# Fitting a minibinder to a calcineurin-like phosphoesterase

The binder covers a surface where an exposed loop lies beside the target's C-terminal strands and tail, forming a largely hydrophobic patch with a charged rim. The target is a calcineurin-like phosphoesterase family protein, and the 65-residue minibinder meets it with its opening loop and first helix. All structures and binding outcomes here are computed, not measured.

Target sequence: MGDSVQLQLAGETVELLGERALYRPAQRALLIADLHLGKADVFRRAGIGLPAGGTAHDLERLDALLAQRDVQALWILGDLLHGPAPRAAWHRRWSAWRERHCALRVIAIRGNHDRALAGADLHIEAAGEQVEDGPFVLRHDPLPHPTGHVLCGHLHPLAKLPGLSRRWPAFWLRERVTILPAFSQFTAGIVPTLSEGERLVACVEGDAMALPVR

Starting binder: FDENNPETFPPAYREIMRPVLLRVKRILLAKLKRDLAASSSRRRRRRIKRAMVATRRAIATLEAL

Predicted structure:
């Protein structure tokens, strides 16, 4: 089990996990963004040499997270599926995973691929574009909300520290918006330009590491 | 400045960044140890061991600052 960063967001204690998930202990809820089922499998079939990964590996990562925390609900903050991926690239593995976790609620926030969610036998709850849950507003896109703190994905934030050559997936903590890193290991992303008071929490090989505030 | 040569950092930046770089290098070393324990390939194990040596050297350099 890697180190996590525990902090208050909008008055609620949350844990930012090095495996690219946010955990709400009071709600027994695990949140991820940008799972992109099938993406690495499609790229690998096309002969693109990617590191180890794919649908099976990402589901194993979820299994480990679920074993380490008390989780009754998994929230997927958009882009559950990789849109170009054929069903055969991911569906069998996902179905087996759902059977192994049949008691787990899996709730998907609508992203850019909503049609695939509505008609599929994915054994999920489709929750629309936005859900208010306590102090938070759960969305795919990082659109601010007038009264709630937004938890979202979409931008795939990365951390790059001066003097380090590598980029790391990161949580981007803004005043009223927290942007999760992409859960999928094969994502392009952005290194944000931080405004005053903003922070990054890097996911460094399964450990969460808060970066210094400048 | 050069992450492989912390002596190139400006002194004030070195003070702020030294703990961060140490933590990153220690995390990477721990990951390499786990990868070594999980690997049976001689080529992969050799590669991991070389990376561990380099990482330990970087940690030692940062600790000496």
């Amino acid at each position: 089990m890697g180190d996590s960063v525990q902090l208050q967001l909008a008055g609620e204690t949350v844990e930012l996990l090095g495996e690219r998930a946010l955990y709400r202990p009071a709600q027994r809820a695990l949140l991820i963004a940008d799972l992109h089922l099938g993406k690495a499998d499609v790229f690998r079939r096309a002969g693109i040499g990617l590191p180890a990964g794919g649908t099976a590996h990402d589901l194993e990562r979820l299994d480990a997270l679920l074993a380490q925390r008390d989780v009754q609900a998994l929230w997927i903050l958009g882009d559950l599926l990789h849109g170009p991926a054929p069903r055969a690239a991911w569906h069998r593995r996902w179905s087996a995973w759902r059977e192994r976790h049949c008691a787990l609620r899996v709730i998907a926030i609508r992203g850019n691929h909503d049609r695939a969610l509505a008609g599929a036998d994915l054994h999920i709850e489709a929750a629309g574009e936005q859900v208010e849950d306590g102090p938070f507003v759960l969305r795919h896109d990082p659109l601010p909300h007038p009264t709630g703190h937004v938890l979202c994905g979409h931008l795939h934030p990365l951390a790059k520290l001066p003097g380090l050559s590598r980029r790391w997936p990161a949580f981007w903590l803004r005043e009223r918006v927290t942007i999760l890193p992409a859960f999928s290991q094969f994502t392009a992303g952005i290194v944000p330009t931080l405004s005053e008071g903003e922070r990054l929490v890097a996911c460094v090989e399964g450990d969460a590491m808060a970066l210094p505030v400048r | 400045f050069d992450e492989n040569n912390p002596e190139t950092f400006p002194p004030a930046y070195r003070e702020i960044m030294r703990p961060v770089l140490l933590r990153v290098k220690r995390i990477l070393l721990a990951k390499l140890k786990r990868d070594l324990a999980a690997s049976s390939s001689r080529r992969r194990r050799r590669r991991i061991k070389r990376a561990m040596v380099a990482t330990r050297r970087a940690i030692a350099t940062l600790e000496a600052l």

Each step mutates the best design so far and is compared with it. Mutations always belong to the binder, and residues numbered above 65 to the target.

## The opening loop and first helix

Step 1. Do E3F, R23K and L28F together strengthen, weaken or preserve binding?

Prediction: They weaken it and are dropped. Beforehand, binder E3 hydrogen-bonds to the S165 backbone, R23 forms a salt bridge with target D3, and L28 rests against W168 and E205. The variant cannot be placed reliably, so the cause stays unclear.

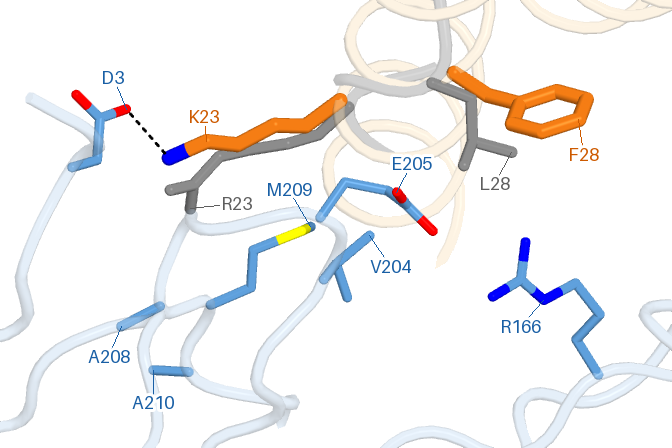
R23K and L28F near target D3, E205 and M209, with old side chains gray, new ones orange and target residues blue. Throughout, dashed lines are the polar contacts of just the one model drawn; a bond that most other predictions lack is treated as absent in the text.

Step 2. Would you keep the N4D variant or drop it?

Prediction: Keep it; modelled binding improves. Asparagine has no lasting partner, whereas the negative aspartate pairs with target K160. Other contacts also shift, including a new salt bridge from binder E3 to R214, so the gain need not come from K160.

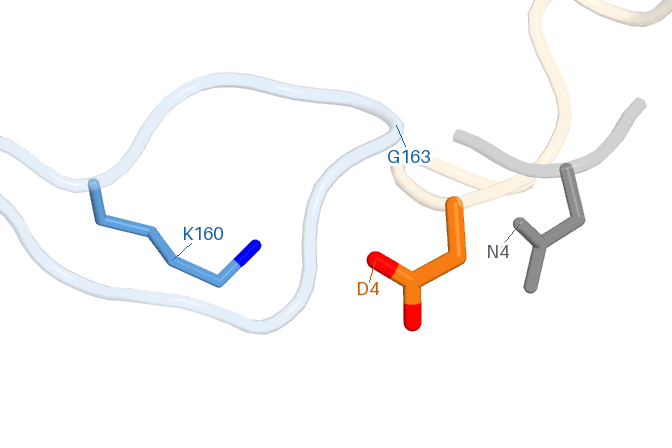
N4D beside target K160 and G163, with the old binder overlaid on the new pose.

Step 3. Does D4Q make the binder bind better?

Prediction: No, expected binding stays about the same, and D4 remains. Neutral glutamine gives up the K160 salt bridge and only grazes G163 and L164, suggesting that the charge pair is dispensable.

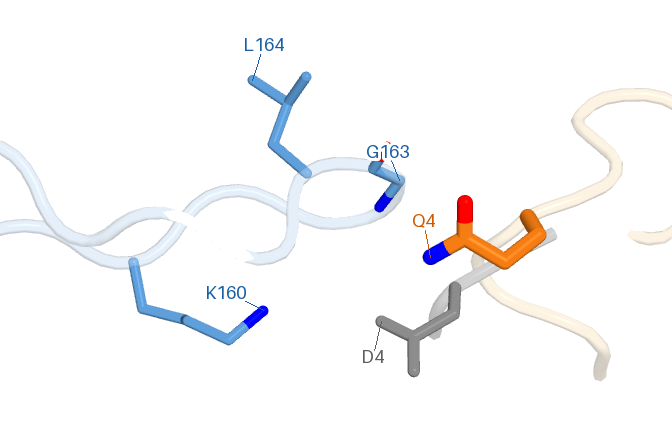
D4Q near target K160, G163 and L164.

Step 4. After Y13L, how well does this binder bind?

Prediction: Probably better than before, so L13 is carried forward. Tyrosine lies against P162 and R214, while leucine makes no consistent contact here. Binder F9 and L21 both gain contact with G163, so removing the ring may let them settle onto the target loop.

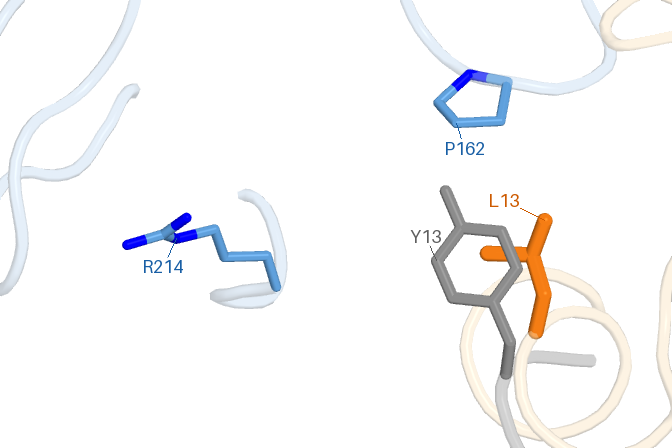
Y13L beside target P162 and R214.

Step 5. True or false: K25H makes this a weaker binder.

Prediction: False; computed binding barely shifts, and K25 stays. Histidine rests on L164, which lysine only brushes, but several binder contacts with G163 disappear. The gains and losses may cancel.

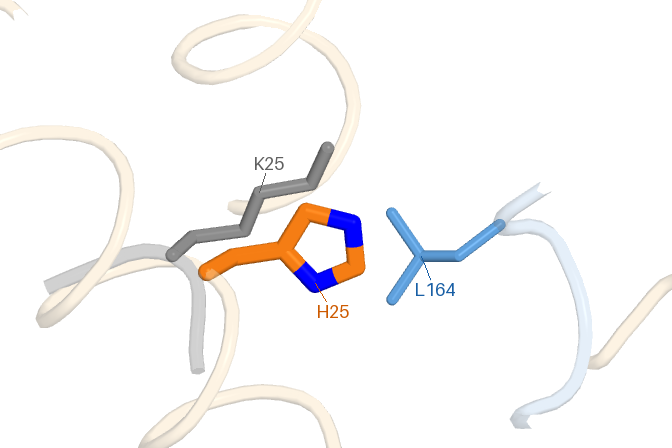
K25H beside target L164.

## The helix face and its flanks

Step 6. What is your best estimate of how L21T affects binding?

Prediction: It weakens binding, so leucine stays. L21 sits against G163 and L164, whereas the shorter, more polar threonine only skims P162 and L164. This spot plausibly needs leucine's nonpolar reach.

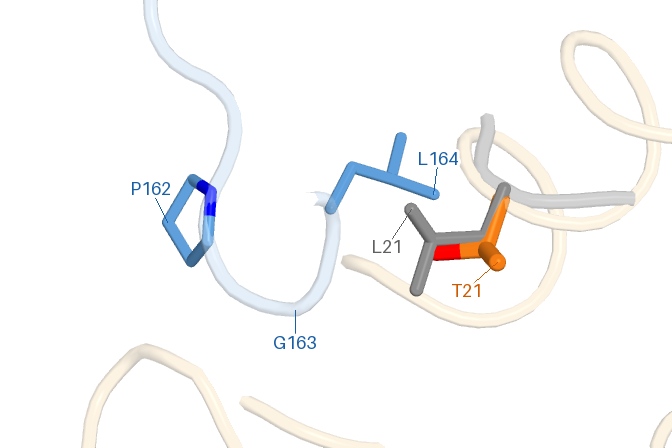
L21T near target P162, G163 and L164.

Step 7. Would you keep or drop a variant with E3M, I16F and V24W?

Prediction: Drop it; expected binding suffers greatly. Originally, binder E3 shares a backbone hydrogen bond with G163, I16 meets P212, and V24 nestles against L164 and M209. No dependable arrangement emerges for the variant. Tryptophan may crowd valine's space, but its effect is not isolated.

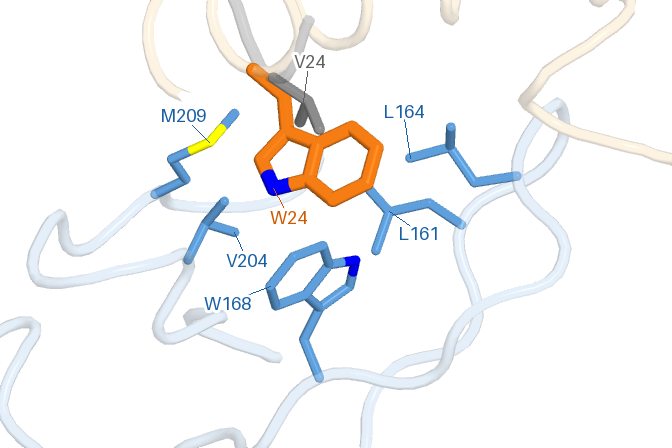
V24W overlaid on the earlier pose, among target L161, L164, W168, V204 and M209.

Step 8. Does L21V improve binding?

Prediction: No, modelled binding is far worse, and the mutation is discarded. Valine retains L164 but loses G163, and binder D4 and P6 lose contacts too. Like threonine, valine is short and branches near the backbone, which suggests that shape matters beyond hydrophobicity.

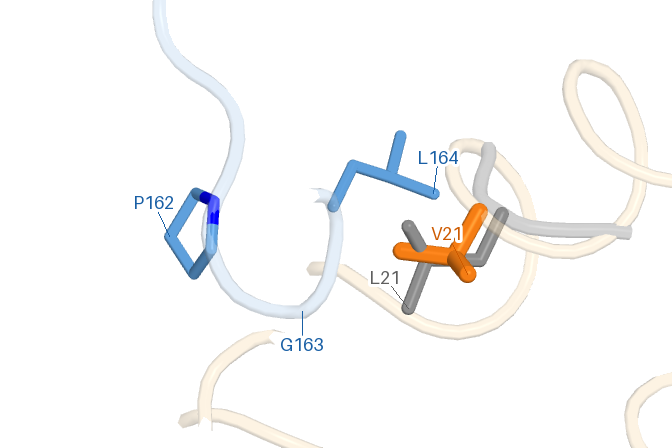
L21V near target P162, G163 and L164.

Step 9. How well does the binder bind after A12R?

Prediction: Probably about as well as before, so A12 stays. Neither side chain steadily engages the target, which may be why the added charge is tolerated.

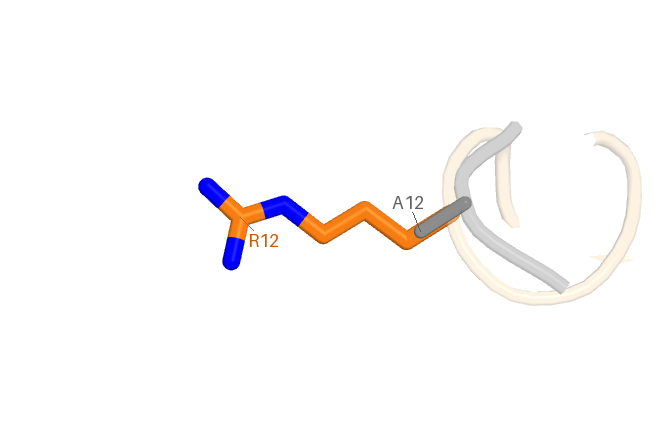
A12R, with no target residue close enough to draw.

## The loop and nearby helix positions

Step 10. True or false: combining D4N, E7K and L13Y weakens binding.

Prediction: True, and the set is dropped. N4 loses the K160 salt bridge, while position 7 has no stable partner either way. Tyrosine returns to P162 and R214 as binder F9 and L21 leave G163. This reverses step 4, making L13Y a likely contributor.

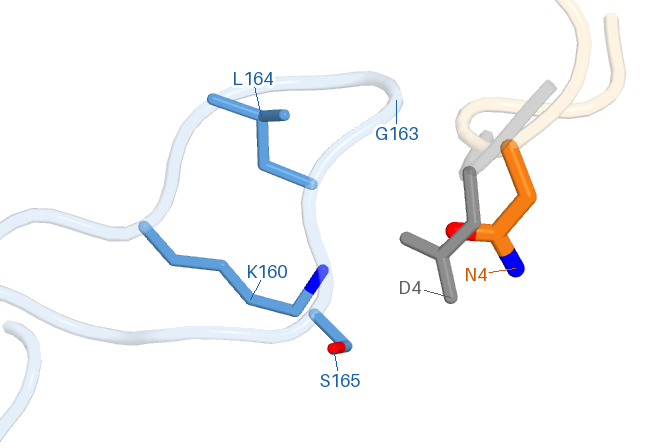
D4N near target K160, G163, L164 and S165.

Step 11. Does D4N alone strengthen, weaken or preserve binding?

Prediction: It preserves binding, by this estimate, and D4 is retained. The K160 salt bridge and S165 packing fade to glancing contacts. That points to the other mutations in step 10, though the contacts do not explain why N4D helps earlier while its reversal costs so little.

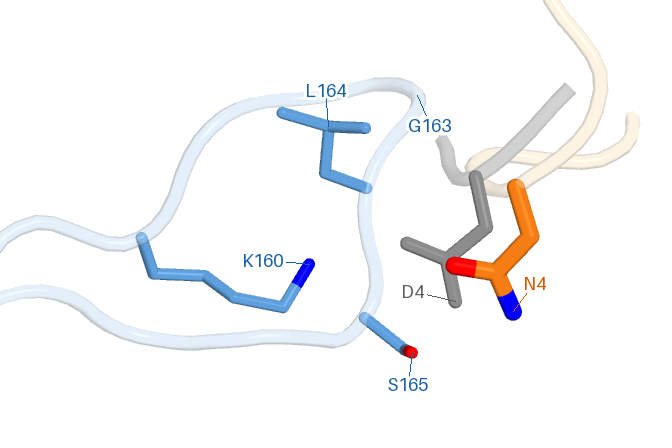
D4N alone, with target K160, G163, L164 and S165.

Step 12. Is a variant with P6I, I16A and K25H one to keep or drop?

Prediction: Keep all three; computed binding improves. Position 6 leaves G163, the smaller A16 still meets P212, and H25 sits more fully on L164. Binder D4 gains hydrogen bonds to the G163 backbone, and E3 regains its salt bridge with R214. K25H alone is neutral, so the benefit probably involves the other mutations or the combination.

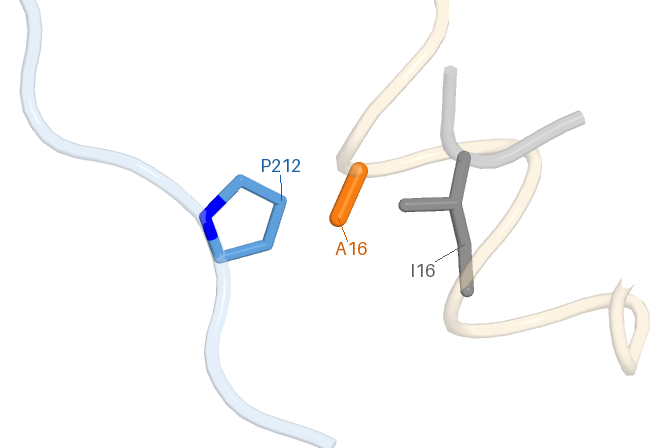
I16A beside target P212.

## Across the target's strands and loop

Step 13. Do V20I, R23M and L28Y make the binder bind better?

Prediction: No, it is expected to bind far worse, and none is kept. I20 gains packing with target M1, L211 and P212. However, uncharged M23 loses arginine's salt bridges with target D3 and D207, and Y28 loses leucine's contact with W168. Either loss could contribute.

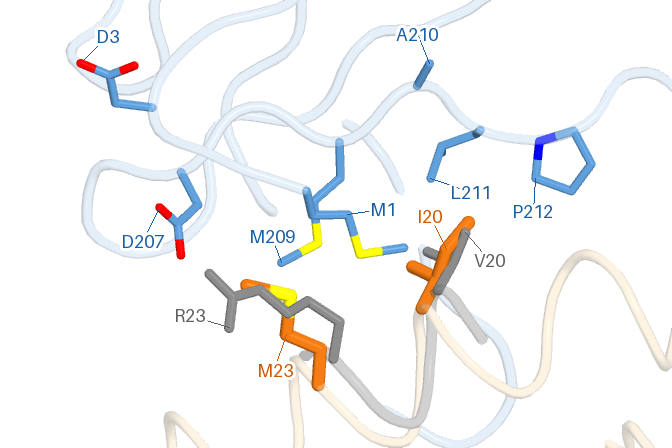
V20I and R23M near target M1, D3, D207, M209 and P212.

Step 14. After V20F, A30K and T61E, how well does it bind?

Prediction: Probably about as well as before, so the set is not adopted. Phenylalanine covers L161 and the stretch from M209 to P212 that valine only grazes, while positions 30 and 61 remain without steady partners. Lost contacts between binder E3 and R214, and between V24 and V204, may offset the extra packing.

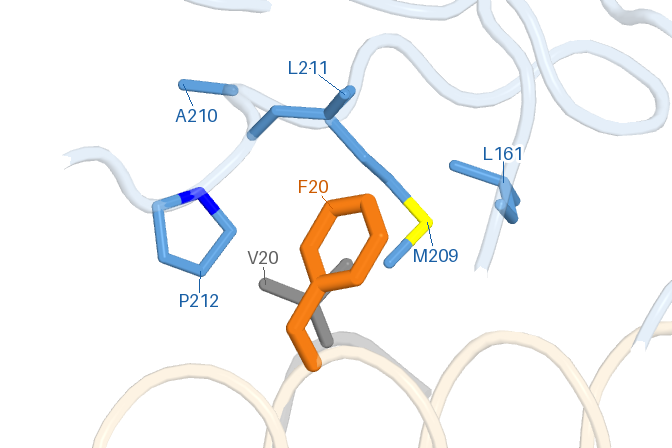
V20F beside target L161 and M209 through P212.

Step 15. True or false: L21F weakens binding.

Prediction: True, modelled binding falls sharply, and L21 stays. Leucine now rests on P162, and phenylalanine adds L161. Yet binder E3 loses R214, V24 loses V204, and D4 loses its backbone-to-backbone bond with G163. The bulky ring may push the rest of the interface out of position.

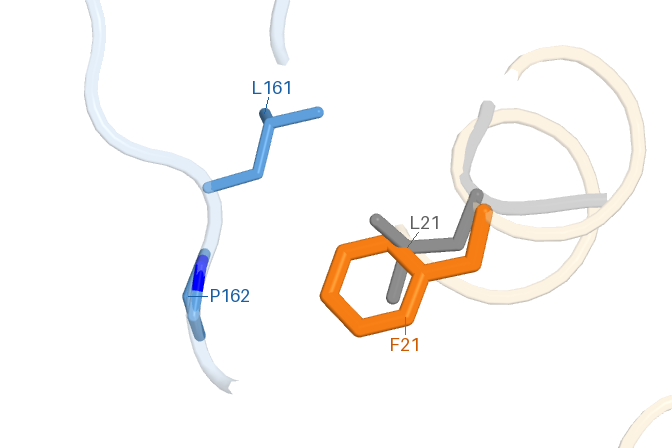
L21F beside target L161 and P162.

Step 16. Would you estimate that D4P strengthens, weakens or preserves binding?

Prediction: It preserves binding, and D4 stays. Proline gives up the K160 salt bridge but keeps a backbone hydrogen bond with G163, and binder E3 gains one there. Backbone contact may compensate for the missing charge.

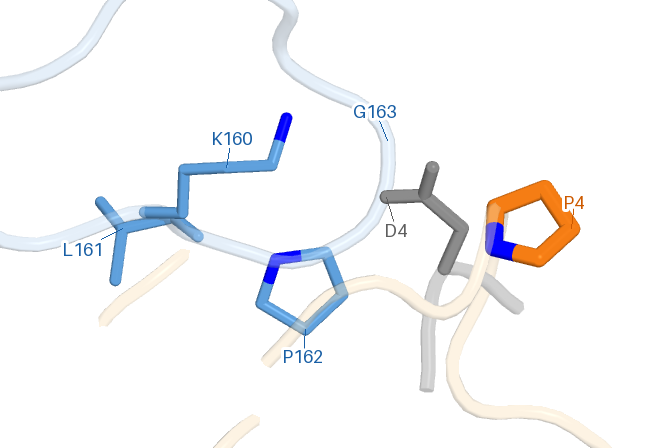
D4P alongside target K160 through G163.

Step 17. Would you keep V20A or drop it?

Prediction: Drop it; expected binding suffers. Alanine still brushes M209, A210 and L211 but no longer reaches P212, and binder E3 loses R214. Even lightly touching, valine may fill useful space.

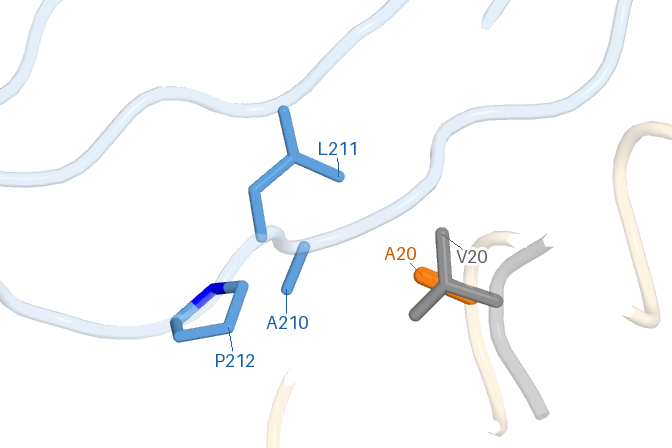
V20A near target A210, L211 and P212.

## The whole interface

The best design overall carries N4D, P6I, Y13L, I16A and K25H. It is predicted to bind far better than the start, with a confidently modelled interface.

Final binder: FDEDNIETFPPALREAMRPVLLRVHRILLAKLKRDLAASSSRRRRRRIKRAMVATRRAIATLEAL

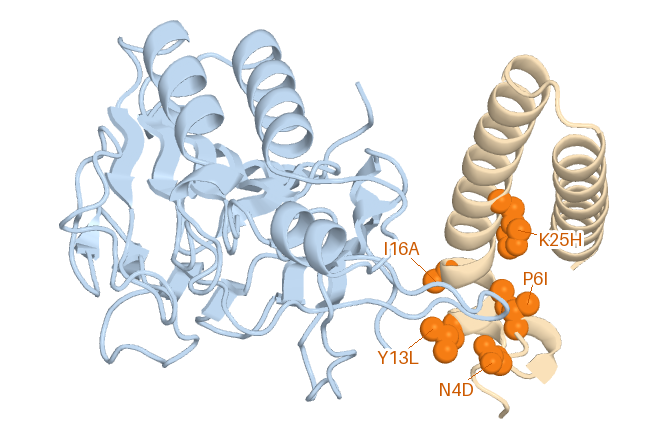
The final complex, with the target pale blue, the binder pale orange and mutated side chains as orange spheres.

The predictions favor a helix face of moderately sized hydrophobic side chains. Binder M17 and L21, joined by F9 from the loop, cover target P162. V24 meets L161, V204 and M209, I27 also lies on M209, and L28 reaches W168. Leucine at 21 is the clearest preference, since threonine, valine and phenylalanine all fare worse. Position 20 appears to need more than alanine, while leucine is favored over tyrosine at 13, where it finally rests on P212 and R214. Alanine suffices at 16.

At the rim, arginine at 23 complements target D3 and D207 and is worth retaining, although it is only ever replaced alongside other mutations. Binder E3 and D4 pair with R214 and K160, but position 4 also accepts neutral residues. The predictions argue against reshaping L21 or shrinking V20 and, less certainly, against aromatic side chains at 24 or 28.